# Nanobody design against an antitoxin Xre/MbcA/ParS-like domain

The target is an antitoxin Xre/MbcA/ParS-like toxin-binding domain-containing protein from unclassified Polaromonas.

Target sequence: MDSQYDAKFIEDLQEAGLAPMLSPTRYISALGIDAKTLARNAGVPVSAVTKAPDAANIQRYLRNNLRVIKAAYDVSGGDLAKSLHWFRTEPLPMFGQRTAEQMVSAGQVDDVIRLIDSFHAGAAG

Starting nanobody, numbered sequentially: QVQLVESGGGLVQVGGSLRLSCVVSGSNFYWSKVGWYRQAPGKRREMVADILGLGFSNYAGSVKGRFTISRDNAKKTSYLQMNNVKPEDTGVYYCRLSRNRSYWGQGTQVTVSS

Backbone model:
Amino acid sequence: MDSQYDAKFIEDLQEAGLAPMLSPTRYISALGIDAKTLARNAGVPVSAVTKAPDAANIQRYLRNNLRVIKAAYDVSGGDLAKSLHWFRTEPLPMFGQRTAEQMVSAGQVDDVIRLIDSFHAGAAG
Amino acid sequence: QVQLVESGGGLVQVGGSLRLSCVVSGSNFYWSKVGWYRQAPGKRREMVADILGLGFSNYAGSVKGRFTISRDNAKKTSYLQMNNVKPEDTGVYYCRLSRNRSYWGQGTQVTVSS
Repeated sequence: MDSQYDAKFIEDLQEAGLAPMLSPTRYISALGIDAKTLARNAGVPVSAVTKAPDAANIQRYLRNNLRVIKAAYDVSGGDLAKSLHWFRTEPLPMFGQRTAEQMVSAGQVDDVIRLIDSFHAGAAG
Repeated sequence: QVQLVESGGGLVQVGGSLRLSCVVSGSNFYWSKVGWYRQAPGKRREMVADILGLGFSNYAGSVKGRFTISRDNAKKTSYLQMNNVKPEDTGVYYCRLSRNRSYWGQGTQVTVSS
């Protein structure tokens, strides 16, 4: 059930017939944001979201977002809705109250992953 | 030395509400999971809810939708808001702080009366 939901979520974000290419417009819809927000976070012009979805910087930004969302999904106990909400809204104290989305936008995806991973070790104890 | 002090327990009528607090000292609070557990007479201690410093929480099925766990990292405090309480919620409620090892508070009694 949960693994099928994960696979379906990722599959729904891919361009038809062009896997593993991700669709910025499907991503925007899934997160409930707009093209301006995605463009700002990815550091691209708004027009690039529709006219250049395969651009390397857009694709890298989307992949990095999904890396963090997946890590949050795993530590949340497999709750996708909670993980998406967390990704966009939870202020992170060690990062100056920035959200995970803001950290990835700033190129600091590995710092967020390391933070999430530190709770797997604590959860085992 | 790590210390956990629970408070807020007492007598509450069926359908009522109660808020428990757990104040933690001497710890790396943010990096630790906070849990609330309860033990009714003659039963095993059971998990009620827990919450990570990241903000993710989990609930036992019997309390989901009625109880809310939260934490205030600045005050090193966790809260358990108990709404619409039932007789089966009666018991001693314990706060647990865990990372590599676990620390427990002394417990606070909650008694639900009809």

All structures and effects on binding are computed estimates, untested by experiment.

## Step 1: K33->M + S57->Q

Evaluating K33->M + S57->Q gives far weaker predicted binding than the starting design. In the original binder, K33 in CDR1 has no lasting contact, while the backbone of S57 in CDR2 hydrogen-bonds to target K82. The variant cannot be placed reliably, leaving the cause unclear, and is dropped.

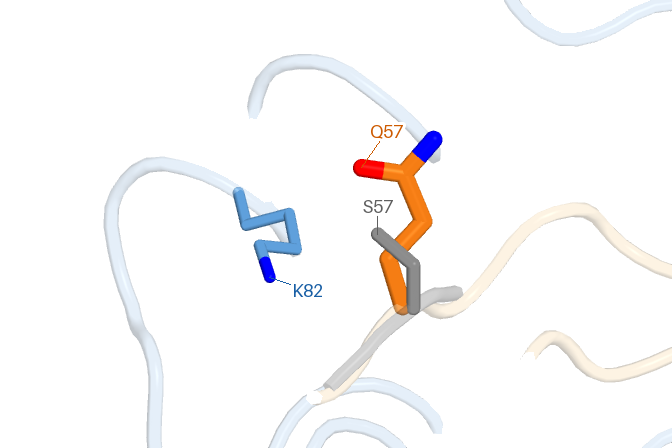
S57->Q overlaid on the earlier pose near K82, with the old side chain gray, the new one orange and target residues blue. Only one of the repeated predictions is pictured each time, with dashes for its possible hydrogen bonds; only those that persist from model to model count as bonds in the text.

## Step 2: Y30->N + L52->Y

The modeled complex suggests that Y30->N + L52->Y greatly loosens binding. Binder Y30 in CDR1 covers target P93, M94, L115 and F119, and L52 in CDR2 also meets F119. No dependable binding geometry emerges. Asparagine may cover this hydrophobic patch poorly, or tyrosine may crowd it. The starting design stays.

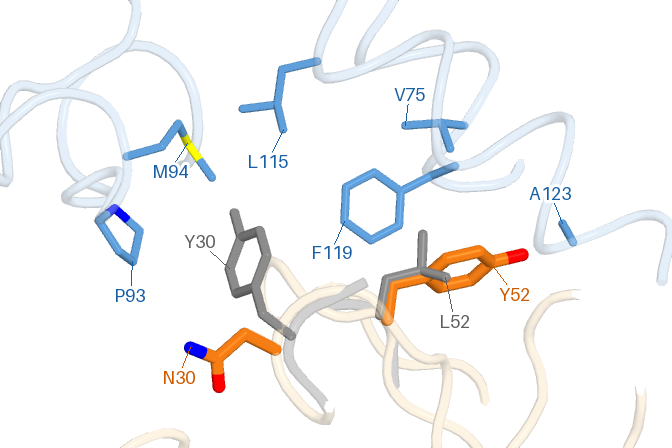
Y30->N + L52->Y overlaid on the earlier pose near target P93, M94, L115 and F119.

## Step 3: S32->Y + S57->N

In silico, S32->Y + S57->N should raise affinity. Binder position 32 in CDR1 makes no persistent contact as either residue. At position 57, which already bonds to target K82 through its backbone, asparagine offers a side-chain hydrogen bond, a natural match for lysine. That may explain the gain, although neither mutation is isolated. Both carry forward.

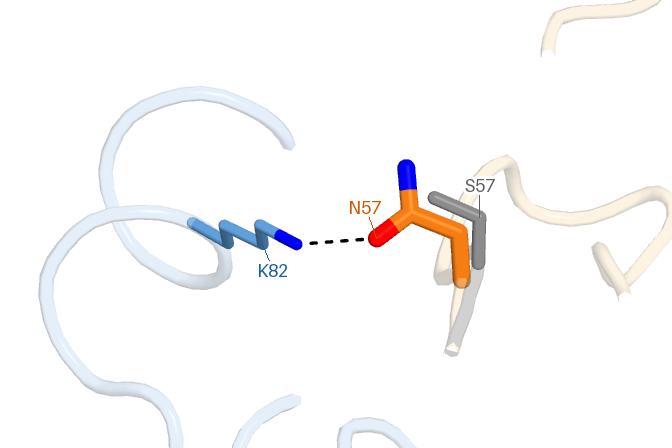
S57->N beside target K82.

## Step 4: W31->V + N100->I

With W31->V + N100->I, the binder is predicted to bind far more weakly than the best design so far. Its CDR1 tryptophan lies against target M94, L115 and F119, whereas valine only grazes F119. Binder position 100 in CDR3 stays marginal, and L54 loses target V75. The lost reach at position 31 is the likelier cause. Neither mutation is kept.

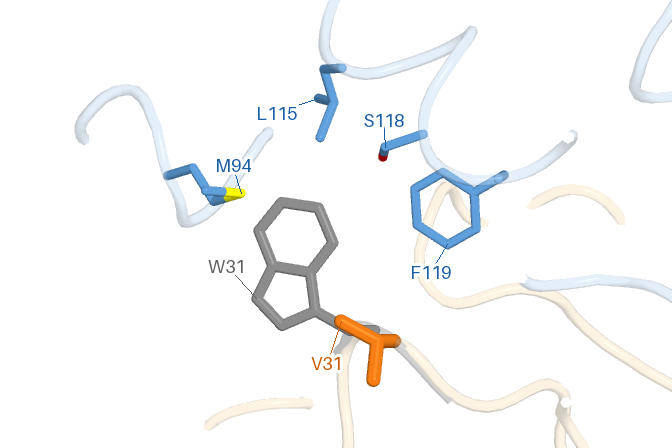
W31->V near target M94, L115, S118 and F119.

## Step 5: W31->R + L54->N

Modeling suggests that W31->R + L54->N sharply loosens binding. Binder L54 in CDR2 rests on target V75, L115 and F119, and its backbone bonds to W86. Making both it and W31 polar may remove too much hydrophobic contact, but the variant's placement is too uncertain to tell. The pair is dropped.

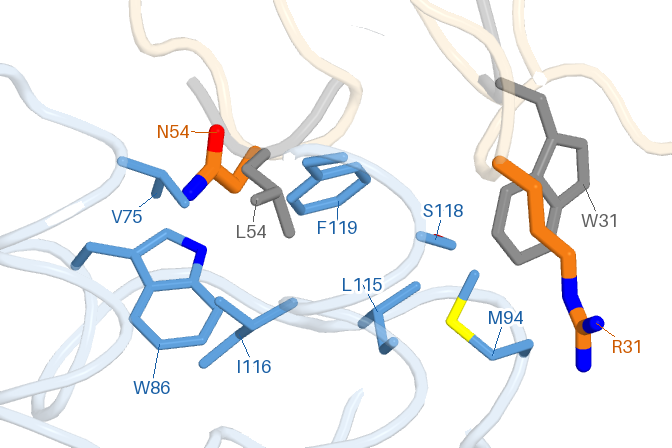
W31->R + L54->N overlaid on the earlier pose near target V75, W86, M94, L115 and F119.

## Step 6: L54->N + G55->T

In silico, L54->N + G55->T should increase affinity. Binder N54 gives up leucine's contacts to lie against target E90 and bond to it through the backbone. Where glycine had no stable contact, T55 meets target K82 and W86 and bonds to E90 through both backbone and side chain.

Binder Y30 also gains hydrogen bonds to target W86 and E90, while W31 loses target F119 and F56 loses target A72. The polar network around the E90 carboxylate plausibly outweighs those losses. Both mutations carry forward, with the credit shared.

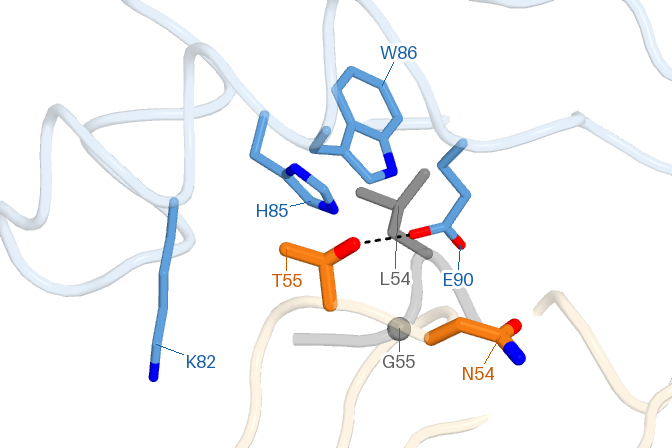
L54->N + G55->T near target K82, H85, W86 and E90, with the old binder overlaid on the new pose.

## Step 7: Y30->M

Evaluating Y30->M gives weaker predicted binding than the best design so far. Besides bonding to target W86 and E90, the tyrosine spans L92, P93, M94, L115 and F119. Methionine keeps only P93. The binder repositions, its K33 reaching target F119 while W31 leaves target L115 and S118. A flexible nonpolar chain apparently cannot replace the ring and hydroxyl, so Y30 stays.

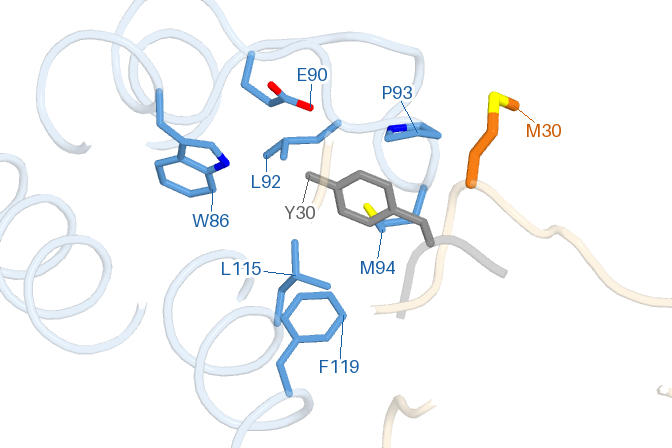
Y30->M among target W86, E90, P93, M94 and F119.

## Step 8: Y30->W + S98->G

The model suggests that Y30->W + S98->G greatly loosens binding. No credible pose is found. Tryptophan is aromatic, but it is bulkier than tyrosine and lacks the hydroxyl suited to target W86 and E90. Binder S98 in CDR3 only brushes target G122, so position 30 is the stronger suspect. Both mutations are dropped.

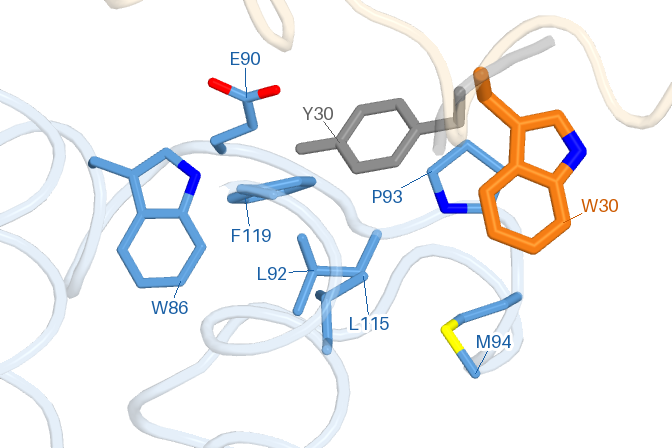
Y30->W near target W86, E90, P93 and F119.

## Step 9: G53->Y + F56->M

In silico, G53->Y + F56->M should lower affinity substantially. In CDR2, Y53 contacts target W86, E90, L92 and F119, where glycine had little contact. M56 retains target V75, S76 and W86 and adds A72, but loses K82 and S83.

The binder moves, bringing CDR3 against target S118, F119 and G122, while Y30 loses its W86 bond and its packing with E90 and L92. The new ring may compete with Y30 for the same surface. The pair is not kept.

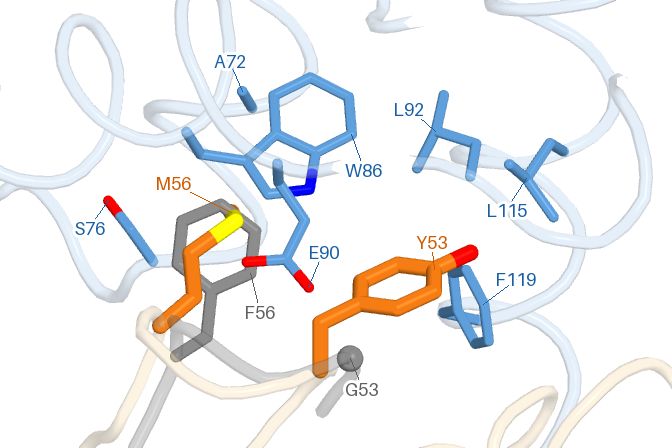
G53->Y + F56->M near target A72, S76, W86, E90, L92 and F119.

## Step 10: Y30->L + S98->M

With Y30->L + S98->M, the binder is expected to bind more weakly than the best design so far. L30 holds only target P93, and M98 just skims target F119. The binder settles differently, gaining contacts through K33, N58 and R96 but losing some through W31 and N54. The resemblance to step 7 implicates the missing tyrosine. Neither mutation carries forward.

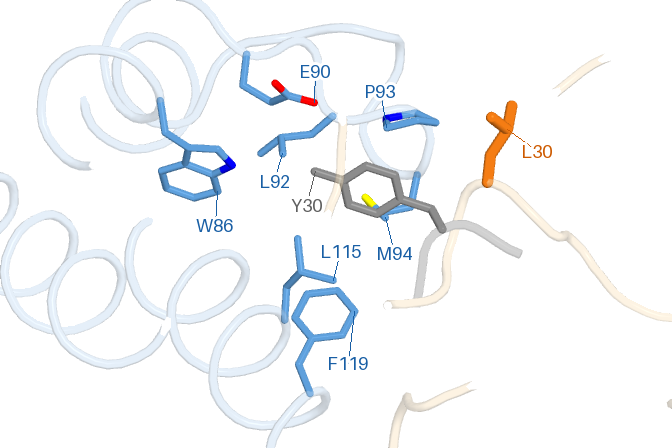
Y30->L near target W86, E90, P93 and F119.

## Step 11: Y30->L + F56->D

Modeling suggests that Y30->L + F56->D loosens binding drastically. Binder F56 normally lies against target V75, S76, K82, S83 and W86, a largely helical surface that a small, charged aspartate would cover poorly. With Y30 also gone, no reliable complex emerges. The larger loss than in step 10 suggests that F56 matters too. Both mutations are discarded.

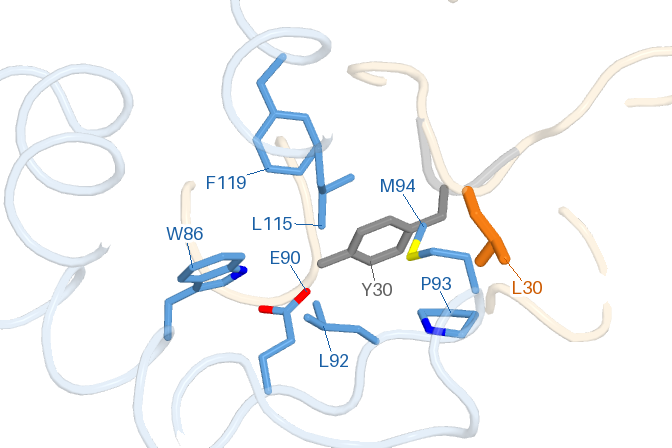
Y30->L overlaid on the earlier pose near target W86, E90, P93 and F119.

## Step 12: L52->E + G53->L

In silico, L52->E + G53->L should reduce affinity sharply. Glutamate puts a charge where binder L52 meets target F119, and leucine adds bulk where G53 sits close to target E90 and F119. Either could disrupt the fit, but the pose is too uncertain to say. The pair is dropped.

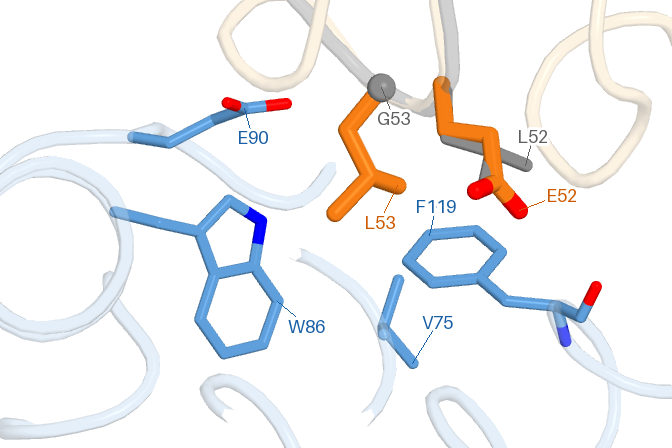
L52->E + G53->L overlaid on the earlier pose near target V75, W86, E90 and F119.

## Step 13: W31->R

Evaluating W31->R gives stronger predicted binding than the best design so far. Tryptophan contacts target M94, L115 and S118. Arginine gives up M94, keeps L115 and hydrogen-bonds to S118. Its long stem and polar tip seem to suit this edge of the hydrophobic patch.

The same mutation appears in step 5, but without T55 and the E90 network, so its value may depend on that setting. R31 carries forward.

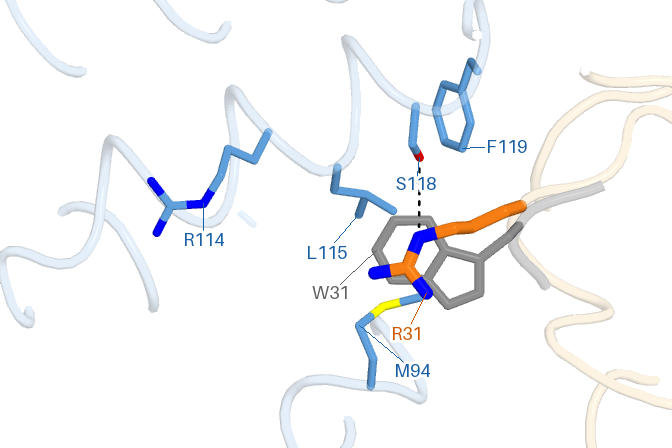
W31->R near target M94, L115, S118 and F119.

## Step 14: N57->F + N100->D

The model suggests that N57->F + N100->D greatly loosens binding, and it yields no trustworthy pose. Binder N57 bonds to target K82 through backbone and side chain, and phenylalanine cannot supply the latter bond. Binder N100 only grazes target A121 and G122, making position 57 the likelier cause, though the added charge may contribute. Neither mutation is kept.

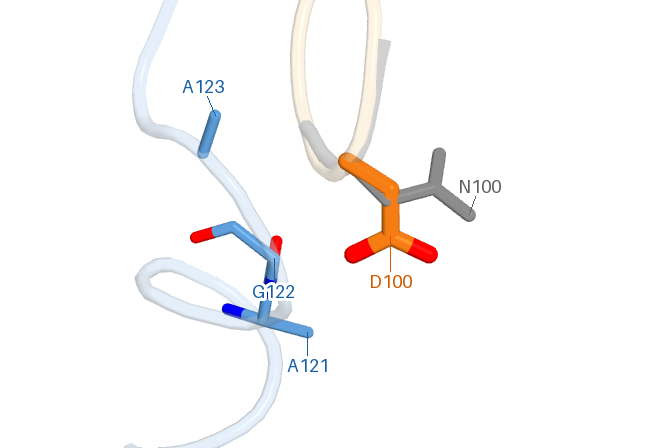
N100->D overlaid on the earlier pose near target A121, G122 and A123.

## Step 15: R96->N + S98->T

In silico, R96->N + S98->T should leave affinity about the same. In CDR3, position 96 loses its contact with target G125, while threonine gains one with target A123 that serine lacked. Both lie in the target's probably flexible tail, where contacts may be worth little. The best design so far stays.

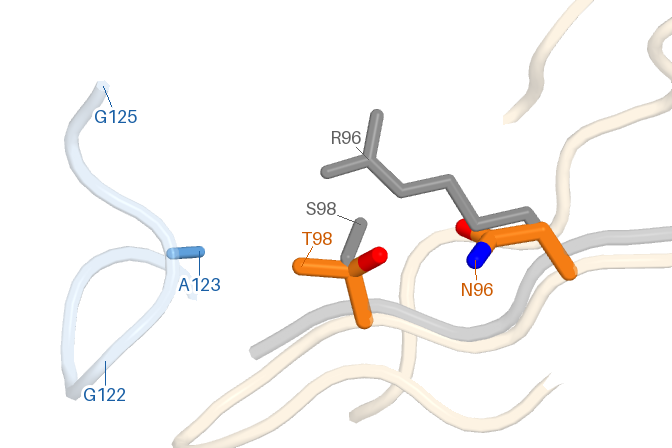
R96->N + S98->T near target G122, A123 and G125.

## Step 16: R96->N

With R96->N alone, the binder is predicted to bind about as strongly as the best design so far. The contact with target G125 again disappears. Taken with step 15, this suggests that neither it nor the A123 contact contributes much. R96 stays.

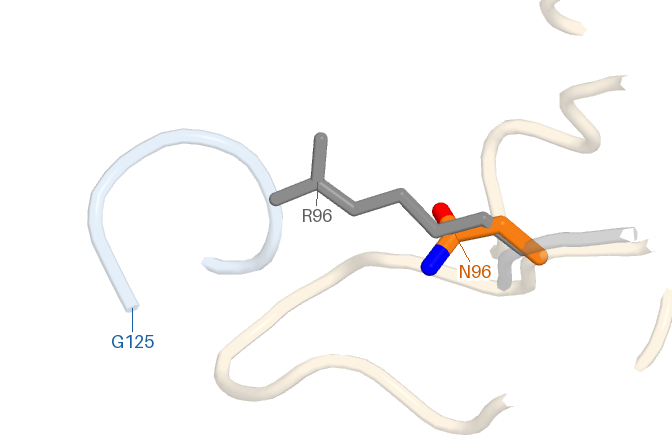
R96->N beside target G125.

## Step 17: F56->L

The modeled complex suggests that F56->L loosens binding considerably. Leucine keeps target S76, K82 and W86 and adds A72, but loses V75 and S83. The binder shifts and Y30 loses its bonds to target W86 and E90, which new contacts from binder K33, N58 and R99 apparently cannot offset. The flat ring seems to position the whole interface, so F56 stays.

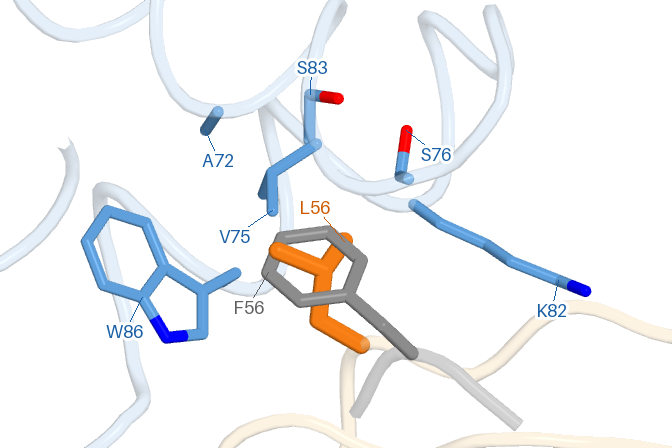
F56->L among target A72, V75, S76, K82, S83 and W86.

## Step 18: S98->G + S102->F

In silico, S98->G + S102->F should have little effect on affinity. Neither CDR3 position holds the target before or after, although binder R99 gains a bond to the backbone of target F119. This tolerance of G98 supports Y30->W as the cause of the loss in step 8. The pair is not kept.

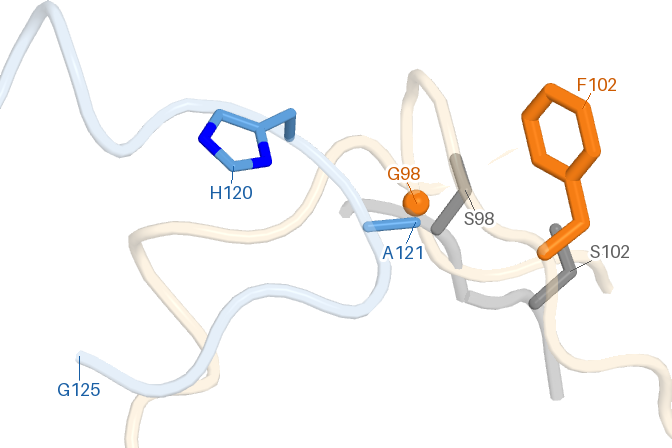
S98->G + S102->F near target H120, A121 and G125.

## What this target wants from a binder

The best design overall comes from step 13 and carries W31->R + S32->Y + L54->N + G55->T + S57->N. It has a confidently modeled interface and is predicted to bind far more strongly than the start.

Final sequence: QVQLVESGGGLVQVGGSLRLSCVVSGSNFYRYKVGWYRQAPGKRREMVADILGNTFNNYAGSVKGRFTISRDNAKKTSYLQMNNVKPEDTGVYYCRLSRNRSYWGQGTQVTVSS

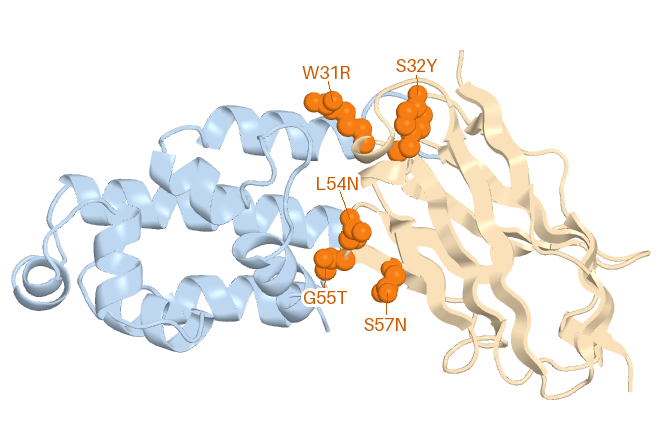
The final complex, with the target pale blue, the binder pale orange and side chains that differ from the start as orange spheres.

The predictions favor an interface carried by CDR1 and CDR2, with two aromatic anchors. Binder Y30 covers the target's hydrophobic patch around P93, M94, L115 and F119 while bonding to W86 and E90. Binder F56 covers target V75, S76, K82, S83 and W86. Every variant replacing either anchor is predicted to bind more weakly.

Around them, the models favor polar side chains with specific partners: the N54 and T55 pair at target E90, N57 at target K82, and the long R31 reaching past target L115 to S118. Binder Y32 accompanies a gain but has no evident contact role.

The predictions also favor keeping a nonpolar leucine at binder position 52 and a glycine at 53, and avoiding a short side chain at 31 or a hydrophobic ring at 57, though this evidence comes from paired mutations. Extra CDR3 contacts with the target's tail bring no predicted gain, and new contacts made at the expense of Y30's hydrogen bonds consistently accompany weaker modeled binding.